# Designing a nanobody against NAD(+) diphosphatase

The target is NAD(+) diphosphatase from Acholeplasmataceae, possibly a single domain of it.

Target sequence: MKLLYCPTCGNKLSLKEIGDEGMIPYCQKCLKPWFDITYPTVIVLVVNENKEVLLLKQNEVTKDFYVLVAGYHQPGETLESTAIREVLEETGQVVNKFVYQKSFYYEKKDNIISGFIAYVKKQPFNQSLEVDELKWATIQEAKQLIKEGSIAYQMLELYI

Starting nanobody, numbered sequentially rather than by an antibody scheme: QVQLVESGGGLVQAGASLRLSCAASGSTPDARPYINGWYRQAPGKQRELVAAIATPSRVTNYADSVKGRFTISRDRAKNMVYLQMNSLKPEDTAVYYCNFLWYINGEVHESWGQGTQVTVSS

All structures and binding outcomes here are computed predictions, not measurements.

## The CDR loops around target F98 and L88

What does Y103T, in the binder's CDR3, do?

Result: The design ranks lower than the start, which remains the baseline, the best design so far. The tyrosine lies against target E80 and F98, and a short threonine probably cannot span them. The new complex is too uncertain to confirm this.

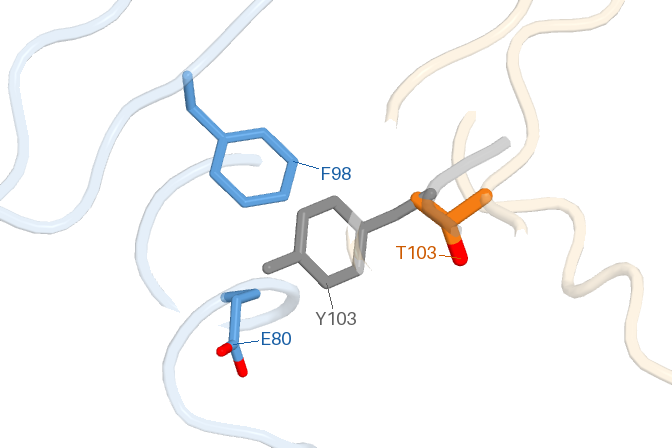
Y103T near target E80 and F98, with the old side chain gray, the new one orange and target residues blue. Only one of the repeated predictions is pictured each time, with dashes for its possible hydrogen bonds; only those that persist from model to model count as bonds in the text.

How does N61S, in CDR2, fare?

Result: It is predicted to bind more tightly and becomes the baseline. Serine keeps the asparagine's contact with target L88 and hydrogen bond to N126, but gives up G92 and a bond to the L88 backbone. Binder V108 also leaves target K97. These losses do not explain the gain.

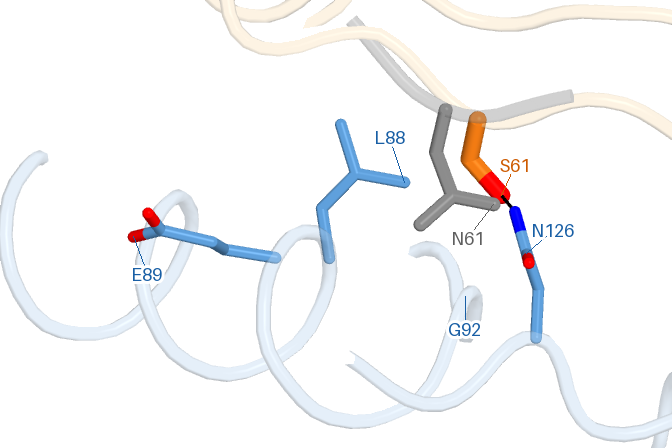
N61S beside target L88, E89, G92 and N126.

What happens with Y34L/L101F, in CDR1 and CDR3?

Result: The pair is predicted to be neutral and is not kept. Binder residue 34 stays on target I84 while trading S81 for F98. Phenylalanine at 101 meets only target N96, as leucine does.

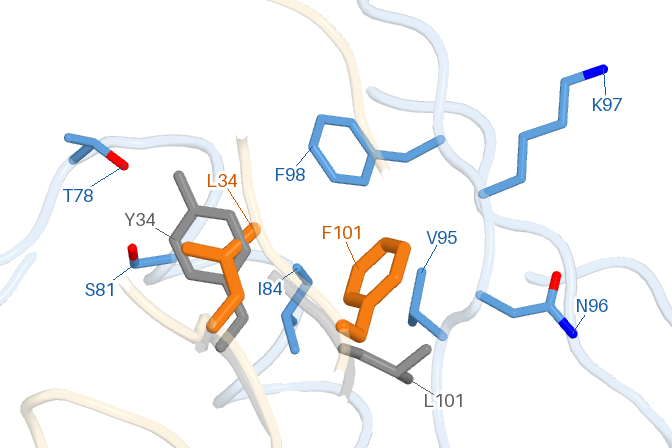
Y34L/L101F with target S81, I84, N96 and F98.

And A52G/Y103E, in CDR2 and CDR3?

Result: This design ranks far lower, and its binding mode cannot be modelled reliably. Glycine removes the methyl group that touches target L88, while glutamate replaces an aromatic ring with a negative charge that target E80 may repel. Either swap could be responsible.

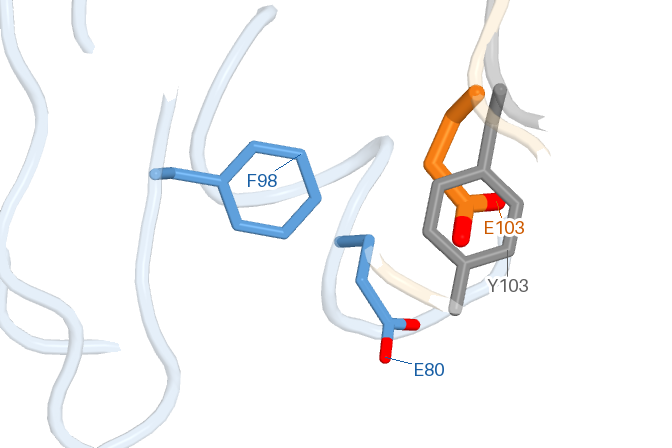
Y103E near target E80 and F98.

## CDR2 along the target helix

What is the effect of A54H?

Result: The rank is about unchanged, so alanine stays. Alanine only grazes target R85 and L88, whereas histidine rests against R85 and hydrogen-bonds to S81. Binder P56 loses target E77, which may offset those additions.

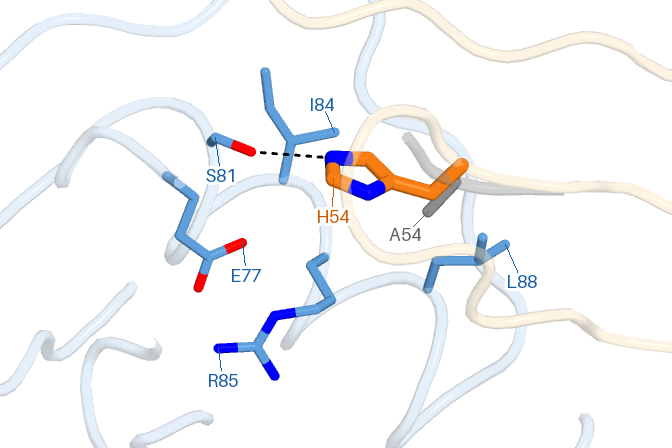
A54H among target E77, S81, I84, R85 and L88.

Does S57R change the prediction?

Result: The swap is predicted to be neutral and is left behind. Serine touches target R85, and the longer arginine also reaches Q74 and E77. Extra contact from a flexible side chain need not improve a design.

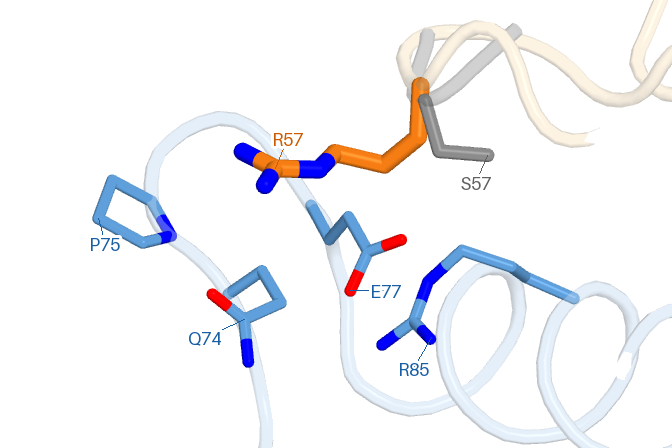
S57R with target Q74, P75, E77 and R85.

What about V59L?

Result: It is computed to be unfavorable. Valine sits against target R85 and E89. Leucine is also hydrophobic, but its longer shape may fit the helix less well. No dependable structure is available to check this.

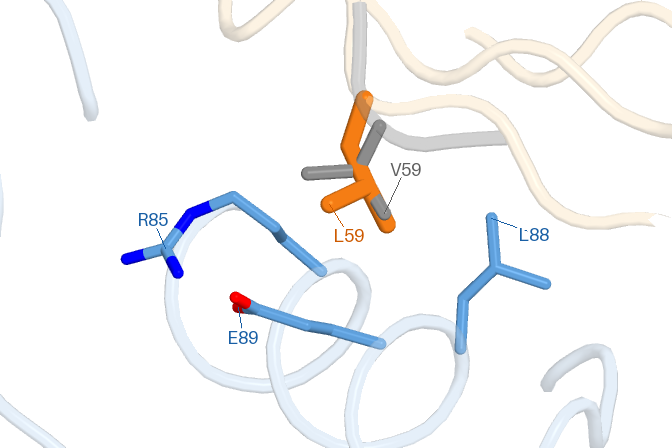
V59L beside target R85, L88 and E89.

## CDR3 and the target strand

How does L101F/V108N compare with the baseline?

Result: It is predicted to bind far more tightly, and both swaps are carried forward. Where leucine meets only target N96, binder F101 adds I84, K97 and F98, bridging helix and strand. Valine at 108 touches target N96 and F98, whereas asparagine lies against K97 and hydrogen-bonds to the F98 backbone, a natural partner for an amide. Binder Y34 also gains target E80, and binder I35 gains target L88.

Phenylalanine lacks this reach in Y34L/L101F, so the two swaps may cooperate, but neither is tested alone.

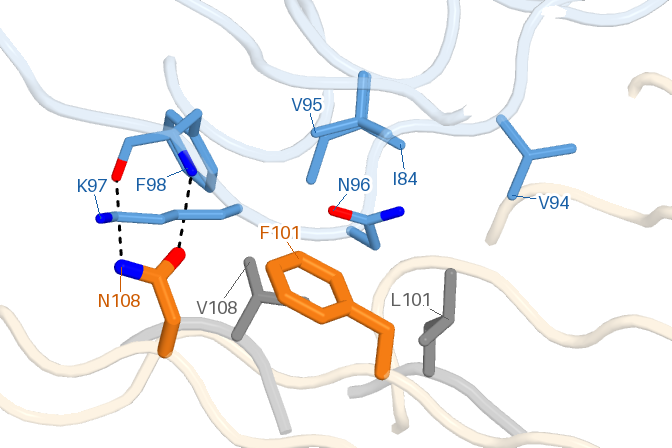
L101F/V108N with target I84 and the stretch from V94 to F98.

## Around target R85, L88 and E89

What follows from A52V, in CDR2?

Result: The design ranks lower. Valine keeps target L88 and adds V94, and binder Y34 gains a hydrogen bond to target T78. However, binder I35 and A54 lose target L88 and R85, respectively. The extra bulk seems to displace its neighbors.

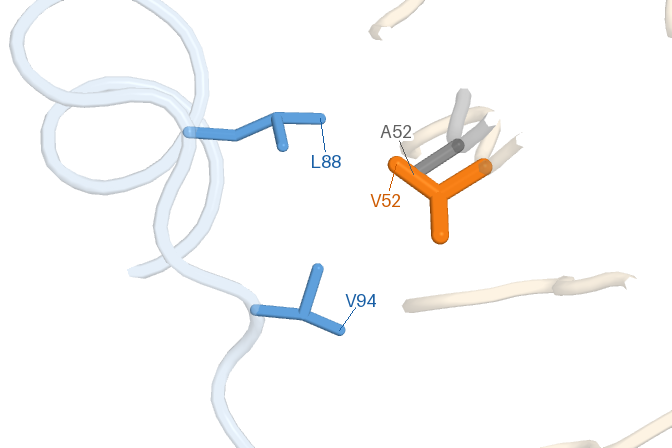
A52V against target L88 and V94.

How does V59E/E110Q, in CDR2 and CDR3, turn out?

Result: The pair is predicted to be strongly deleterious. Glutamate at 59 retains valine's contacts with target R85 and E89, but brings its negative charge close to that of E89. Repulsion is a likely cause, since binder residue 110 only brushes target N96 in either form, though the swaps are not separated.

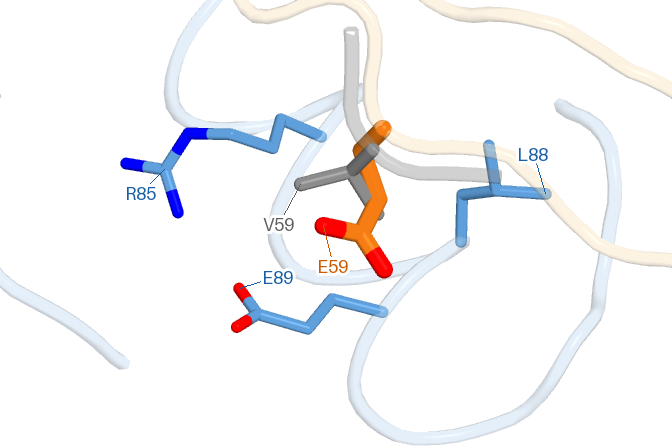
V59E near target R85, L88 and E89.

What about S57Q/V59N, both in CDR2?

Result: This design is predicted to bind far more weakly. Both positions still touch target R85. Glutamine adds target E77 and a hydrogen bond to the P75 backbone, while asparagine replaces valine's nonpolar contact with E89 by a hydrogen bond. These bonds may not repay the cost of pulling polar groups out of water.

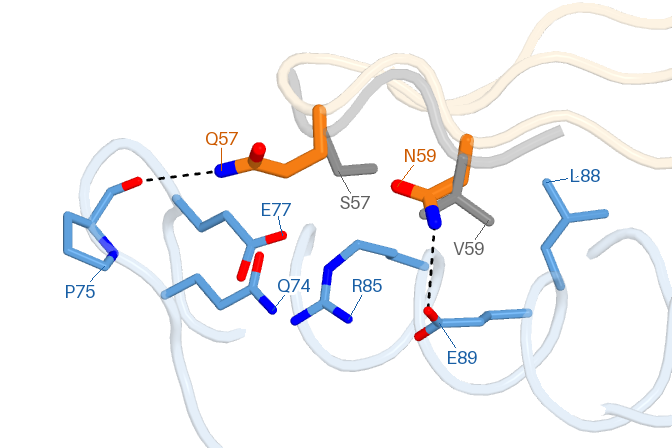
S57Q/V59N with target P75, E77, R85 and E89.

What does A54M do?

Result: It ranks far lower. Alanine in this baseline touches target R85, and methionine extends to S81 and I84 as well. Meanwhile binder I35, P56 and F101 lose target L88, E77 and I84, respectively. One long side chain appears to disturb all three loops.

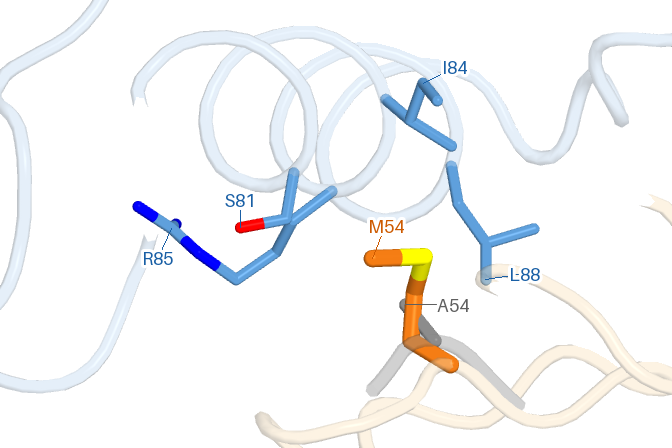
A54M among target S81, I84, R85 and L88.

And S57W/E110Q?

Result: The combination is computed to be unfavorable. Tryptophan loses serine's contact with target R85 and finds no stable partner, although binder V59 picks up target L88. Binder residue 110 stays at the fringe of target N96. The large ring may simply have nowhere to settle.

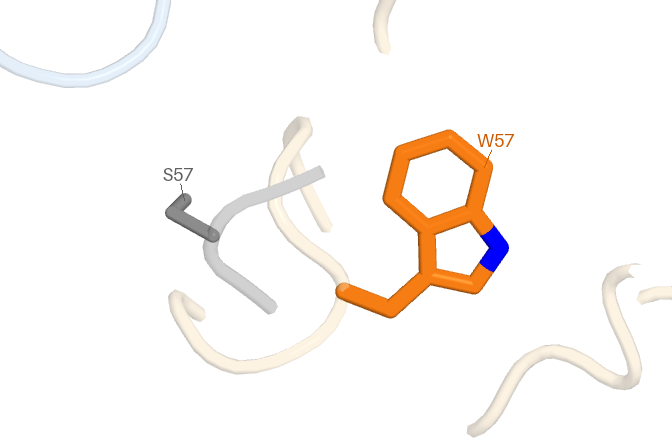
S57W, with the old binder laid onto the new pose and no target residue close enough to draw.

## CDR1 and CDR2 near target S81

What comes of P33V/Y34L, in CDR1?

Result: The pair is predicted to be beneficial and joins the baseline. Neither proline nor valine at 33 holds a lasting target contact, and leucine at 34 touches target E80, S81, I84 and F98 just as tyrosine does. The contacts leave the gain unexplained, though removing proline could let the loop relax.

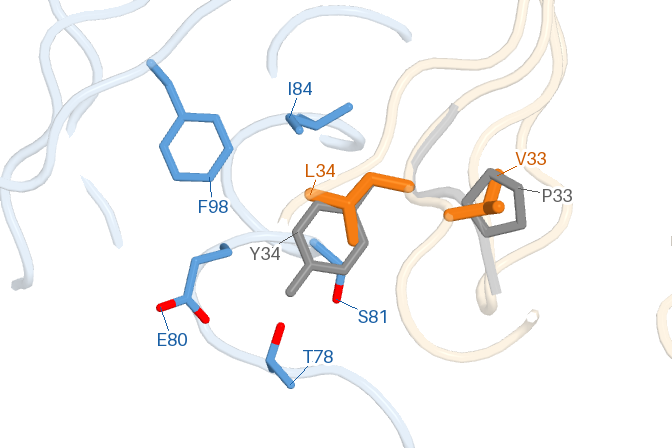
P33V/Y34L with target T78, E80, S81, I84 and F98.

How does N36M/A54H fare?

Result: It ranks lower. Binder residue 36 has no consistent target partner before or after. Histidine keeps target R85, adds S81 and I84, and hydrogen-bonds to the side chain and backbone of S81. Binder V59 gains target L88, but binder L34 loses target F98, and binder I35 loses target L88 and V94.

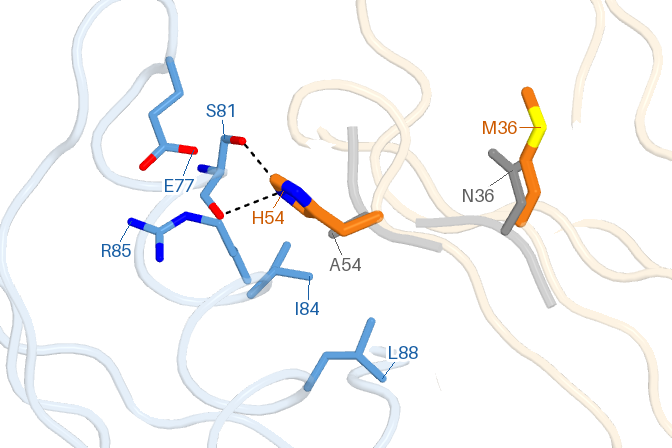
N36M/A54H near target S81, I84, R85 and L88.

What does A54H do alone on this baseline?

Result: The design is predicted to bind more weakly. The same bonds to target S81 form and the same CDR1 contacts vanish, so those losses do not require N36M. A swap that is neutral on an earlier baseline is now deleterious, perhaps because the revised interface has less room for it.

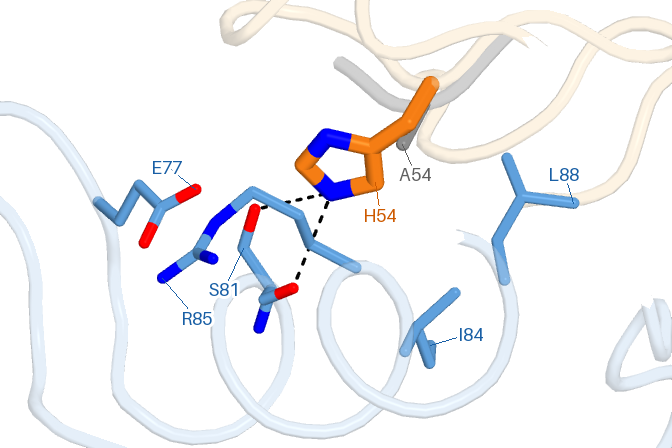
A54H beside target E77, S81, I84, R85 and L88.

## The target strand and the N126 loop

What is the effect of T55D/F101S, in CDR2 and CDR3?

Result: It is computed to be highly unfavorable. Serine gives up the ring's contacts with target I84, N96, K97 and F98, and merely skims V95 and N96. Binder residue 55 hardly reaches target S81 in either form. Losing the ring is the likelier cause, although the added charge may contribute.

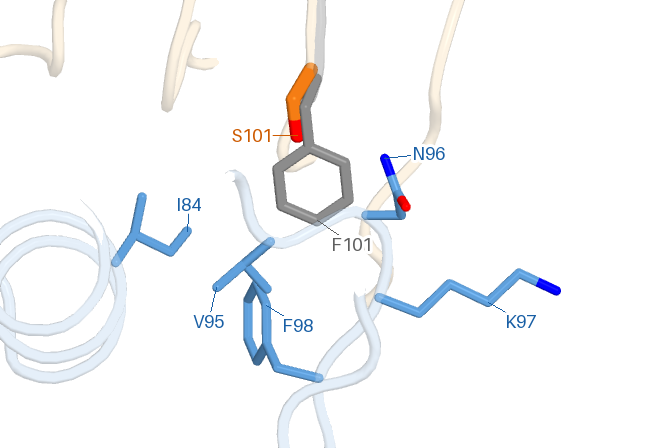
F101S with target I84, V95, N96, K97 and F98.

What happens with R32Y/S61N, in CDR1 and CDR2?

Result: The design ranks about the same, and the baseline stands. Neither residue at 32 engages the target steadily. Asparagine keeps serine's links to target L88 and N126 and adds a hydrogen bond to the G92 backbone, while binder L49 loses its backbone bond to target Q123. Serine's earlier advantage may depend on context, or R32Y may mask its loss.

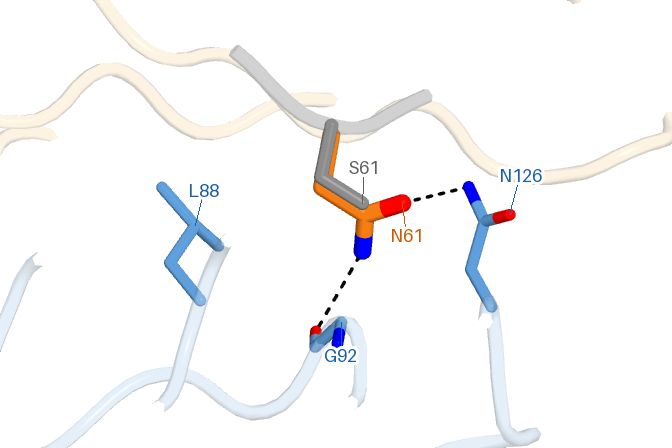
S61N beside target L88, G92 and N126.

## What this target wants from a binder

The best design carries P33V/Y34L/N61S/L101F/V108N. It ranks far higher than the start, and its interface is predicted with confidence.

Final sequence: QVQLVESGGGLVQAGASLRLSCAASGSTPDARVLINGWYRQAPGKQRELVAAIATPSRVTSYADSVKGRFTISRDRAKNMVYLQMNSLKPEDTAVYYCNFFWYINGENHESWGQGTQVTVSS

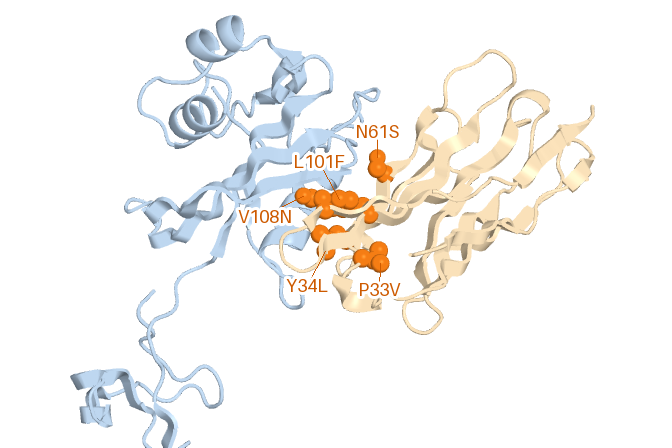
The whole final complex, with the target pale blue, the binder pale orange and side chains that differ from the start as orange spheres.

Along the target strand, the predictions favor aromatic side chains at binder 101 and 103, linking target F98 to I84 and E80, respectively. They are accompanied by an amide at 108 that bonds to the strand's backbone. In CDR1, hydrophobic binder L34 and I35 cover the patch formed by target I84, L88, V94 and F98.

Against the helix, the predictions favor compact binder residues: alanine at 52 and 54 and valine at 59. Serine suffices at 57, where arginine brings no gain. Binder S61, K67 and the Y62 backbone hydrogen-bond to target N126, and the backbone of framework L49 bonds to target Q123. The framework positions themselves are untested.

The predictions disfavor added bulk at binder 52 and 54, longer, polar or acidic residues at 59, and loss of the rings at 101 and 103, although some of this evidence comes from paired swaps. Several lower-ranking designs add contacts at the swapped position while losing others nearby, so each swap is best judged across the whole interface.